Q: A tryptophan sits on one strand of this site, among leucines and an aspartate. The protein is RsfS, a ribosomal silencing factor from Candidatus Aerophobetes.

Target: MRISRRKRDLIPKRLIKDAIKIVEDKKAKDIVLLNLKEISTITDYFIICGGESSLHMRSIAQELEENLSKQGVTLLNPKDFMNNRWILLDFGSIVVHIFSQAGRDFYQLERLWADAGKTIVSDQ

Starting nanobody: DVQLVESGGGLVQPGGSLRLSCAASESISNTLYMAWYRQGPGEQRELVAVILIGGITGYADSVKGRFTISRDNAKNMVYLLMSNLRPEDTAVYYCNRGWDAPWGQGTQVTVSS

Predicted complex (target, then binder):
């Protein structure tokens, strides 16, 4: 077992809480947390949320990157997916998915993770 | 760290096809996503395609309908089937699975008329 996986296991609770707070404060829609620890050896959680426009989605993404970097959590992938429907942000132990409504309806990521622990942060 | 090795690039005429391969040094069956990125000259690396553990795929608008990502867990392989290639698809292509996999050397795709 790699040392990086062990460090990742020690971080997630505070990181998850902070990431959820950020997307809530940015008025992201339909926020869902998926606990993937039982099916993944690399990433522990998905946070799935929606934006109302491409500008709103990018604003959420920018706020996540800026705030988490102040806490020493670095975005690990380029944040531009080059479409207006799906932004994927890999912060290591969590991956944040920001969808347009059309992207949310088409991909329905939370339905494909039936074995995951699911928490709905739903009234956003 | 898992090692990811890209192959299958080459020179092709516009309208042609290529299949890129990504060989992983460890099992990818529990990897939540695999992705292909590309980087053109003087450009930032951009996300081109993603495949999640549940089989959901996503694509950049510039390649949607032309590229297909797939995975073969038994062989520890991820593929990018590229069809109807255009000169603007010229780039070094990289596969990746997230933060614990260093970038590989990539595979050069050149589409020239």
């Amino acid at each position: 077992m790699r040392i990086s996986r062990r460090k990742r296991d020690l971080i997630p609770k505070r990181l998850i809480k902070d990431a959820i707070k950020i997307v809530e404060d940015k008025k992201a829609k339909d926020i869902v947390l998926l606990n993937l620890k039982e099916i993944s050896t690399i990433t522990d959680y998905f946070i799935i949320c929606g934006g109302e426009s491409s500008l709103h989605m990018r604003s959420i993404a920018q706020e996540l990157e800026e705030n988490l970097s102040k806490q020493g959590v670095t975005l690990l992938n380029p944040k531009d997916f080059m479409n207006n429907r799906w932004i994927l942000l890999d912060f290591g132990s969590i991956v944040v998915h920001i969808f347009s409504q059309a992207g949310r309806d088409f991909y329905q990521l939370e339905r494909l993770w039936a074995d995951a622990g699911k928490t709905i942060v739903s009234d956003q | 760290d898992v090692q990811l090795v890209e192959s299958g690039g080459g020179l092709v005429q516009p309208g042609g096809s290529l299949r890129l391969s990504c060989a992983a040094s460890e099992s990818i069956s529990n990897t939540l996503y695999m992705a292909w990125y590309r980087q053109g000259p003087g450009e930032q690396r951009e996300l081109v395609a993603v495949i999640l553990i549940g089989g959901i795929t996503g694509y950049a608008d510039s390649v949607k309908g032309r590229f297909t990502i797939s995975r073969d867990n038994a062989k520890n392989m991820v593929y990018l089937l590229m069809s109807n290639l255009r000169p603007e698809d010229t780039a070094v292509y990289y596969c990746n699975r997230g933060w614990d996999a260093p970038w590989g050397q990539g595979t050069q795709v050149t589409v020239s008329s």

How do they meet?

A: The binder's CDR2 gathers around that tryptophan, target Trp86, while CDR1 reaches target Asp90 and CDR3 reaches target Ile42. Every structure and binding outcome here comes from computation rather than measurement. Numbering runs sequentially along each chain. Changes are always to the nanobody, and each mutant is compared with the running best.

Q: What does I53S+D100N do?

A: It is predicted to bind far worse. Ile53 in CDR2 and Asp100 in CDR3 start against target Trp113 and Ile42. The mutant has no reliable pose, leaving the cause open.

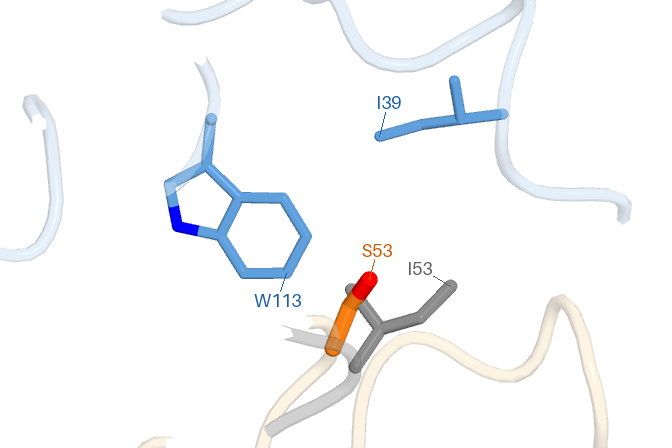
I53S near target Ile39 and Trp113, with the old side chain gray, the new one orange and the target blue. Each close-up shows one of several predicted models, with close polar atoms joined by dashes; some don't hold up in repeat predictions, and the text doesn't count them.

Q: And N30S+I53S?

A: Predicted binding is about unchanged, so the start stays. In a different pose, CDR1 position 30 gives up its faint touch on target Ile39 through Thr41, and Ser53 grazes target Leu88. Serine at 53 therefore seems tolerable in some settings.

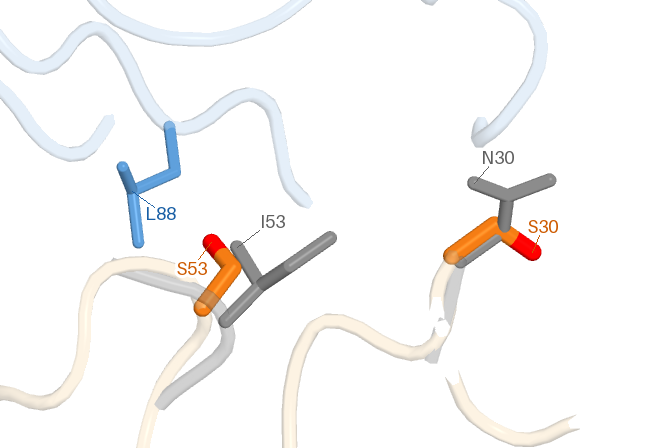
I53S and N30S, shown with target Leu88.

Q: How about L32H+L52Y+T57W?

A: A large predicted loss, with no dependable pose. Leu32 in CDR1 normally meets target Leu36 and Phe46, while Leu52 and, faintly, Thr57 in CDR2 meet target Trp86. Bulkier, more polar rings may not fit these greasy surfaces.

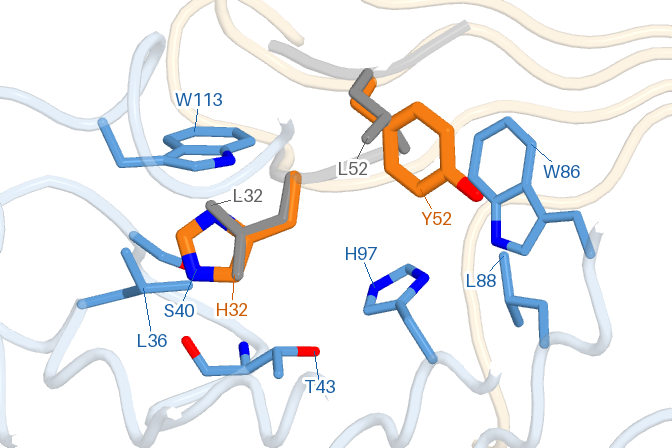
L32H and L52Y amid target Leu36, Thr43, Trp86 and Trp113.

Q: What of N30G+I53M+G58L?

A: This is a much poorer predicted binder, and its placement is uncertain. Gly58 in CDR2 skims target Trp86 and Tyr107, so leucine might crowd them, though the changes at 30 and 53 could also contribute.

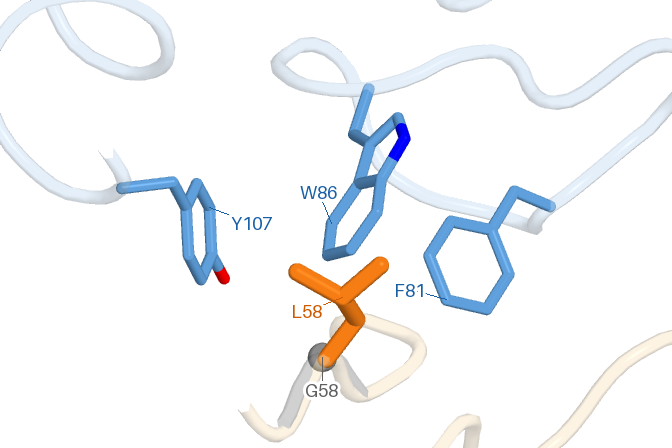
G58L beside target Phe81, Trp86 and Tyr107.

Q: And N30G+L52P?

A: It is expected to reduce affinity sharply, with no clear pose. Leu52 lies against target Trp86, Leu109 and Trp113. Proline has less reach and may distort CDR2, while glycine may loosen CDR1.

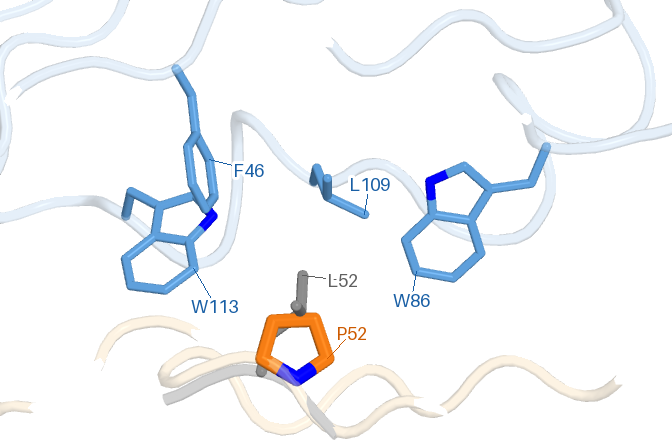
L52P near target Phe46, Trp86, Leu109 and Trp113.

Q: What about E26S+N30D in CDR1?

A: That is predicted to bind worse. Glu26 has no lasting partner and Asn30 only brushes the target loop around Ser40. With the mutant's pose unresolved, the contacts offer no explanation.

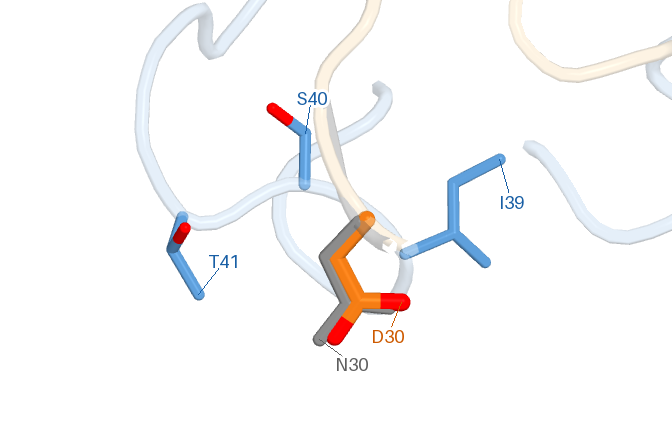
N30D beside target Ile39, Ser40 and Thr41.

Q: How does Y33N+T57Y fare?

A: The predicted loss is large, and no trustworthy pose emerges. Tyr33 in CDR1 leans on target Asp90 and hydrogen-bonds to it. Asparagine is probably too short to substitute, and tyrosine at 57 may crowd target Trp86.

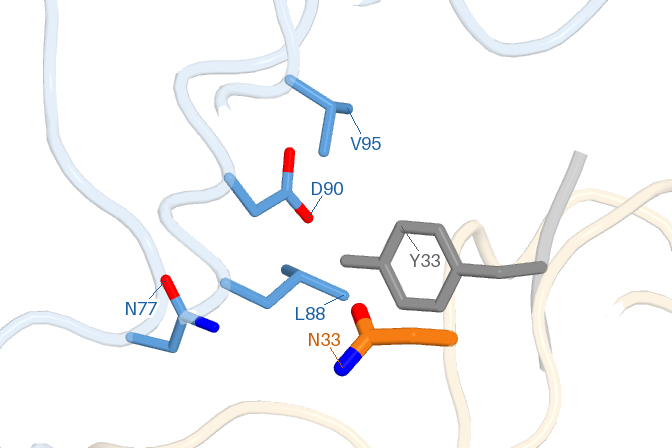
Y33N with target Asn77, Leu88, Asp90 and Val95.

Q: And I56V+Y59F+G98N?

A: It is a far poorer predicted binder, without a settled pose. Ile56 in CDR2 nestles among target Trp86, Tyr107, Leu109 and Leu112, where valine might leave a gap. Tyr59 bonds to target Asn83 through its backbone, which phenylalanine could preserve, and Gly98 in CDR3 lies near target Asp90. Blame cannot be apportioned.

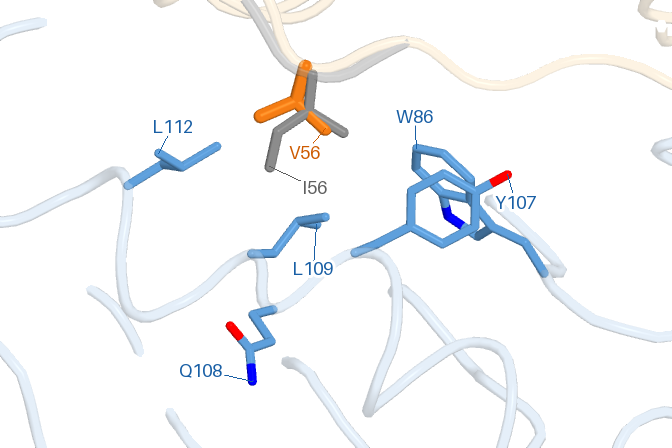
I56V among target Trp86, Tyr107, Leu109 and Leu112.

Q: What about G98S+D100Y?

A: It is expected to reduce affinity. Gly98 grazes target Asp90 and Asp100 rests on target Ile42. Larger side chains might cramp CDR3, but there is no firm pose to confirm that.

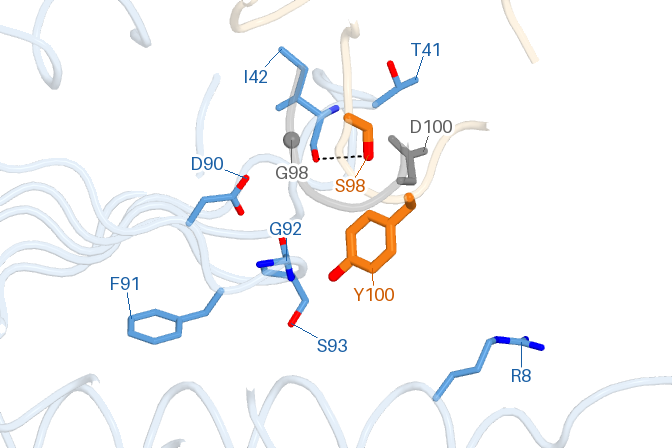
D100Y and G98S near target Arg8, Ile42 and Asp90.

Q: And L32S+Y59V+W99K?

A: This is predicted to bind better and becomes the running best. Ser32 keeps target Thr43 and Phe46 but releases Leu36 and Ser40. Val59 retains the backbone bond to target Asn83. In CDR3, Lys99 only skims target Leu76, where tryptophan sat firmly.

In the framework, Asp61 gains a hydrogen bond to the backbone of target Asn84, while Asp1 loses its salt bridge to target Arg2. Binder Asp100 also leaves target Ile42. Less bulk may let the nanobody seat better, but the contacts do not clearly explain the gain.

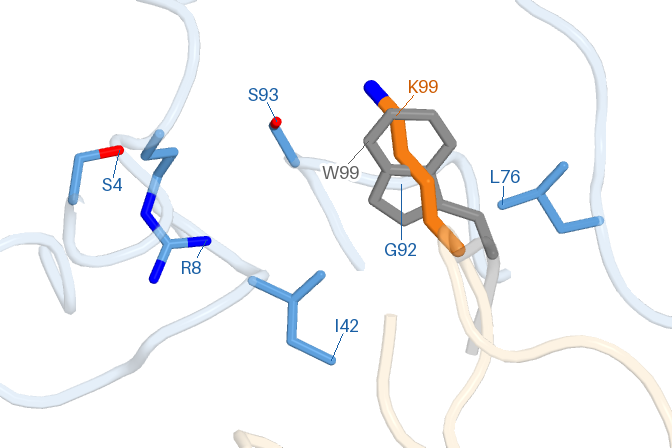
W99K near target Ser4, Ile42, Leu76 and Gly92.

Q: What does K99Y+D100L do?

A: It is a better predicted binder, and both changes carry forward. Tyr99 settles against target Leu76 and Asn77, and Leu100 reaches target Ile42, where aspartate had no stable contact. Swapping charges for a ring and a hydrocarbon plausibly suits these nonpolar partners, though neither change is isolated.

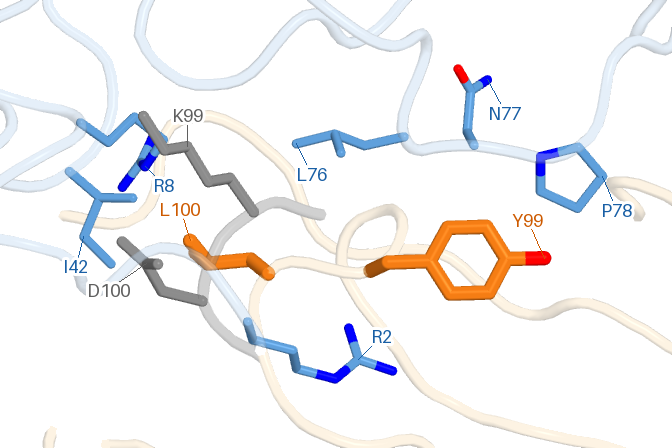
K99Y and D100L with target Ile42, Leu76, Asn77 and Pro78.

Q: How about N30F+T57L?

A: A large predicted loss, with the pose undetermined. Asn30 now rests on target Thr41 and makes a backbone hydrogen bond to target Ser40, while Thr57 brushes target Trp86. Added bulk may fit poorly at either spot.

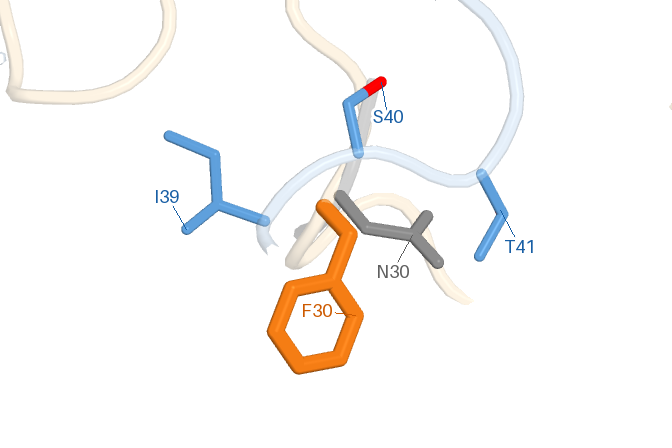
N30F beside target Ile39, Ser40 and Thr41.

Q: And Y33F+R97K+Y99N?

A: It is predicted to bind much worse. The pose shifts: Phe33 leaves target Leu88, Asp90 and Val95 for Phe81, Trp86 and Leu109. In CDR3, Lys97 abandons target Ile42, and Asn99 trades target Leu76 for a backbone bond to Tyr107. Losing the hydroxyl that bonds to Asp90 may help unseat the binder.

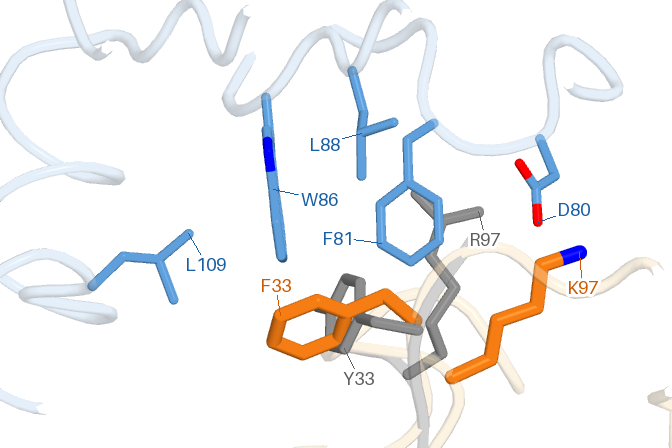
Y33F and R97K near target Asp80, Phe81, Trp86 and Leu109.

Q: What of S32R+I53M+Y99F?

A: Affinity is expected to fall steeply, and no convincing pose forms. In the running best, Ser32 hydrogen-bonds to target Thr43, Ile53 touches target Ile39, and Tyr99 covers target Leu76. Arginine may be too large for serine's place, though the other changes could matter.

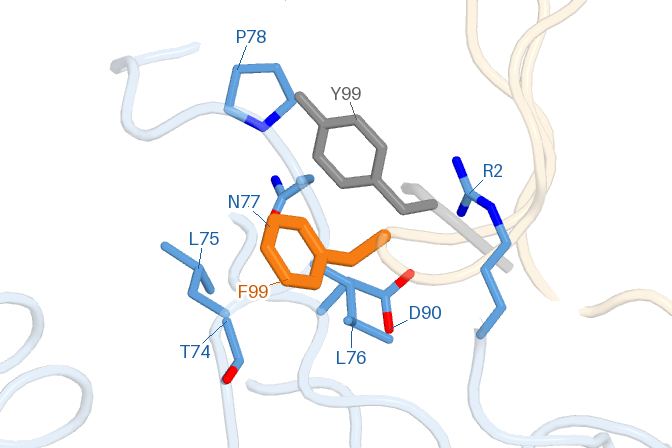
Y99F near target Leu76, Asn77, Pro78 and Asp90.

Q: And S32E+L100M?

A: It is a far poorer predicted binder. Glu32 bonds to target Ser40 and the backbone of Thr43, but the pose shifts. Met100 leaves target Ile42, binder Asn30 loses target Ser40, and binder Ile53 loses target Ile39. The new bonds seem to come at their neighbours' expense.

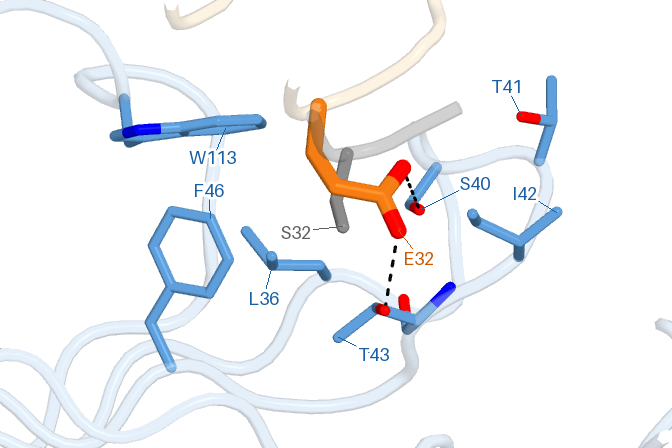
S32E among target Ser40, Ile42, Thr43, Phe46 and Trp113.

Q: What about N30T+S32M+L52A?

A: The predicted loss is large, with no assured pose. Methionine cannot copy Ser32's hydroxyl bond to target Thr43, and alanine probably cannot reach target Trp86 and His97 as Leu52 does. Threonine at 30 may also disturb the fit against target Thr41.

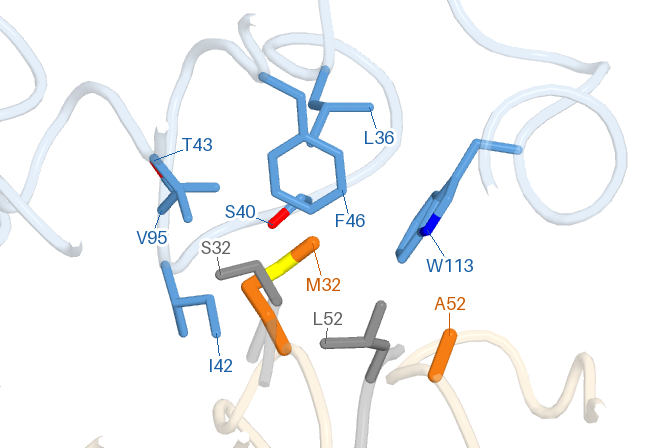
S32M and L52A with target Leu36, Thr43, Phe46 and Val95.

Q: And R97N+A101Q in CDR3?

A: It is predicted to bind worse. Asn97 only grazes target Ile42, and binder Leu100 loses that partner too. Gln101 adds just a faint touch on target Leu76. Arginine's long stem may help hold the loop against Ile42.

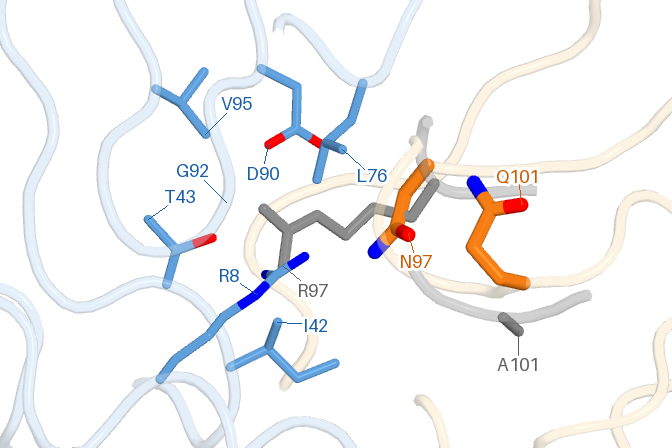
R97N and A101Q near target Ile42, Leu76 and Asp90.

Q: Which design comes out best overall?

A: The one carrying L32S+Y59V+W99Y+D100L. It is predicted to bind far better than the start, with moderate confidence in its interface.

Final nanobody: DVQLVESGGGLVQPGGSLRLSCAASESISNTSYMAWYRQGPGEQRELVAVILIGGITGVADSVKGRFTISRDNAKNMVYLLMSNLRPEDTAVYYCNRGYLAPWGQGTQVTVSS

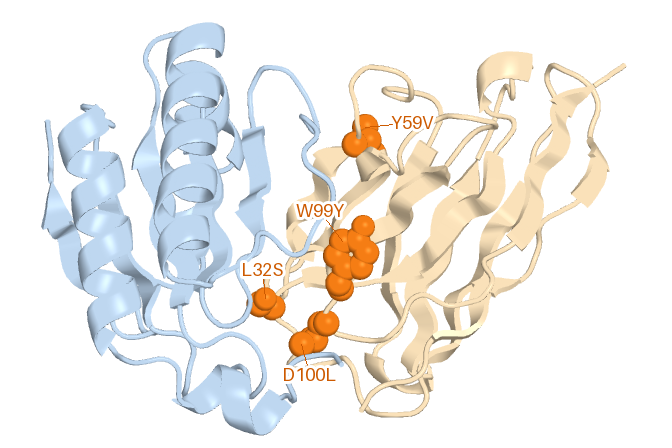
The final complex, with the target pale blue, the binder pale orange and side chains that differ from the start as orange spheres.

Q: What does this target want from a binder?

A: Changes always come in groups, so each preference is an inference. The predictions favor aliphatic side chains at binder positions 50, 52 and 56 around target Trp86, and tyrosine at 33 to bond with target Asp90. They favor a small hydroxyl at 32 beside target Thr43, tyrosine at 99 against target Leu76, and Arg97 with Leu100 against target Ile42. Binder position 59 meets target Asn83 through its backbone, so valine serves, and framework Asp61 holds the same target loop. The predictions discourage long side chains at 32, shortening 52, 56 or 97, and adding bulk at 57, 58 or 98.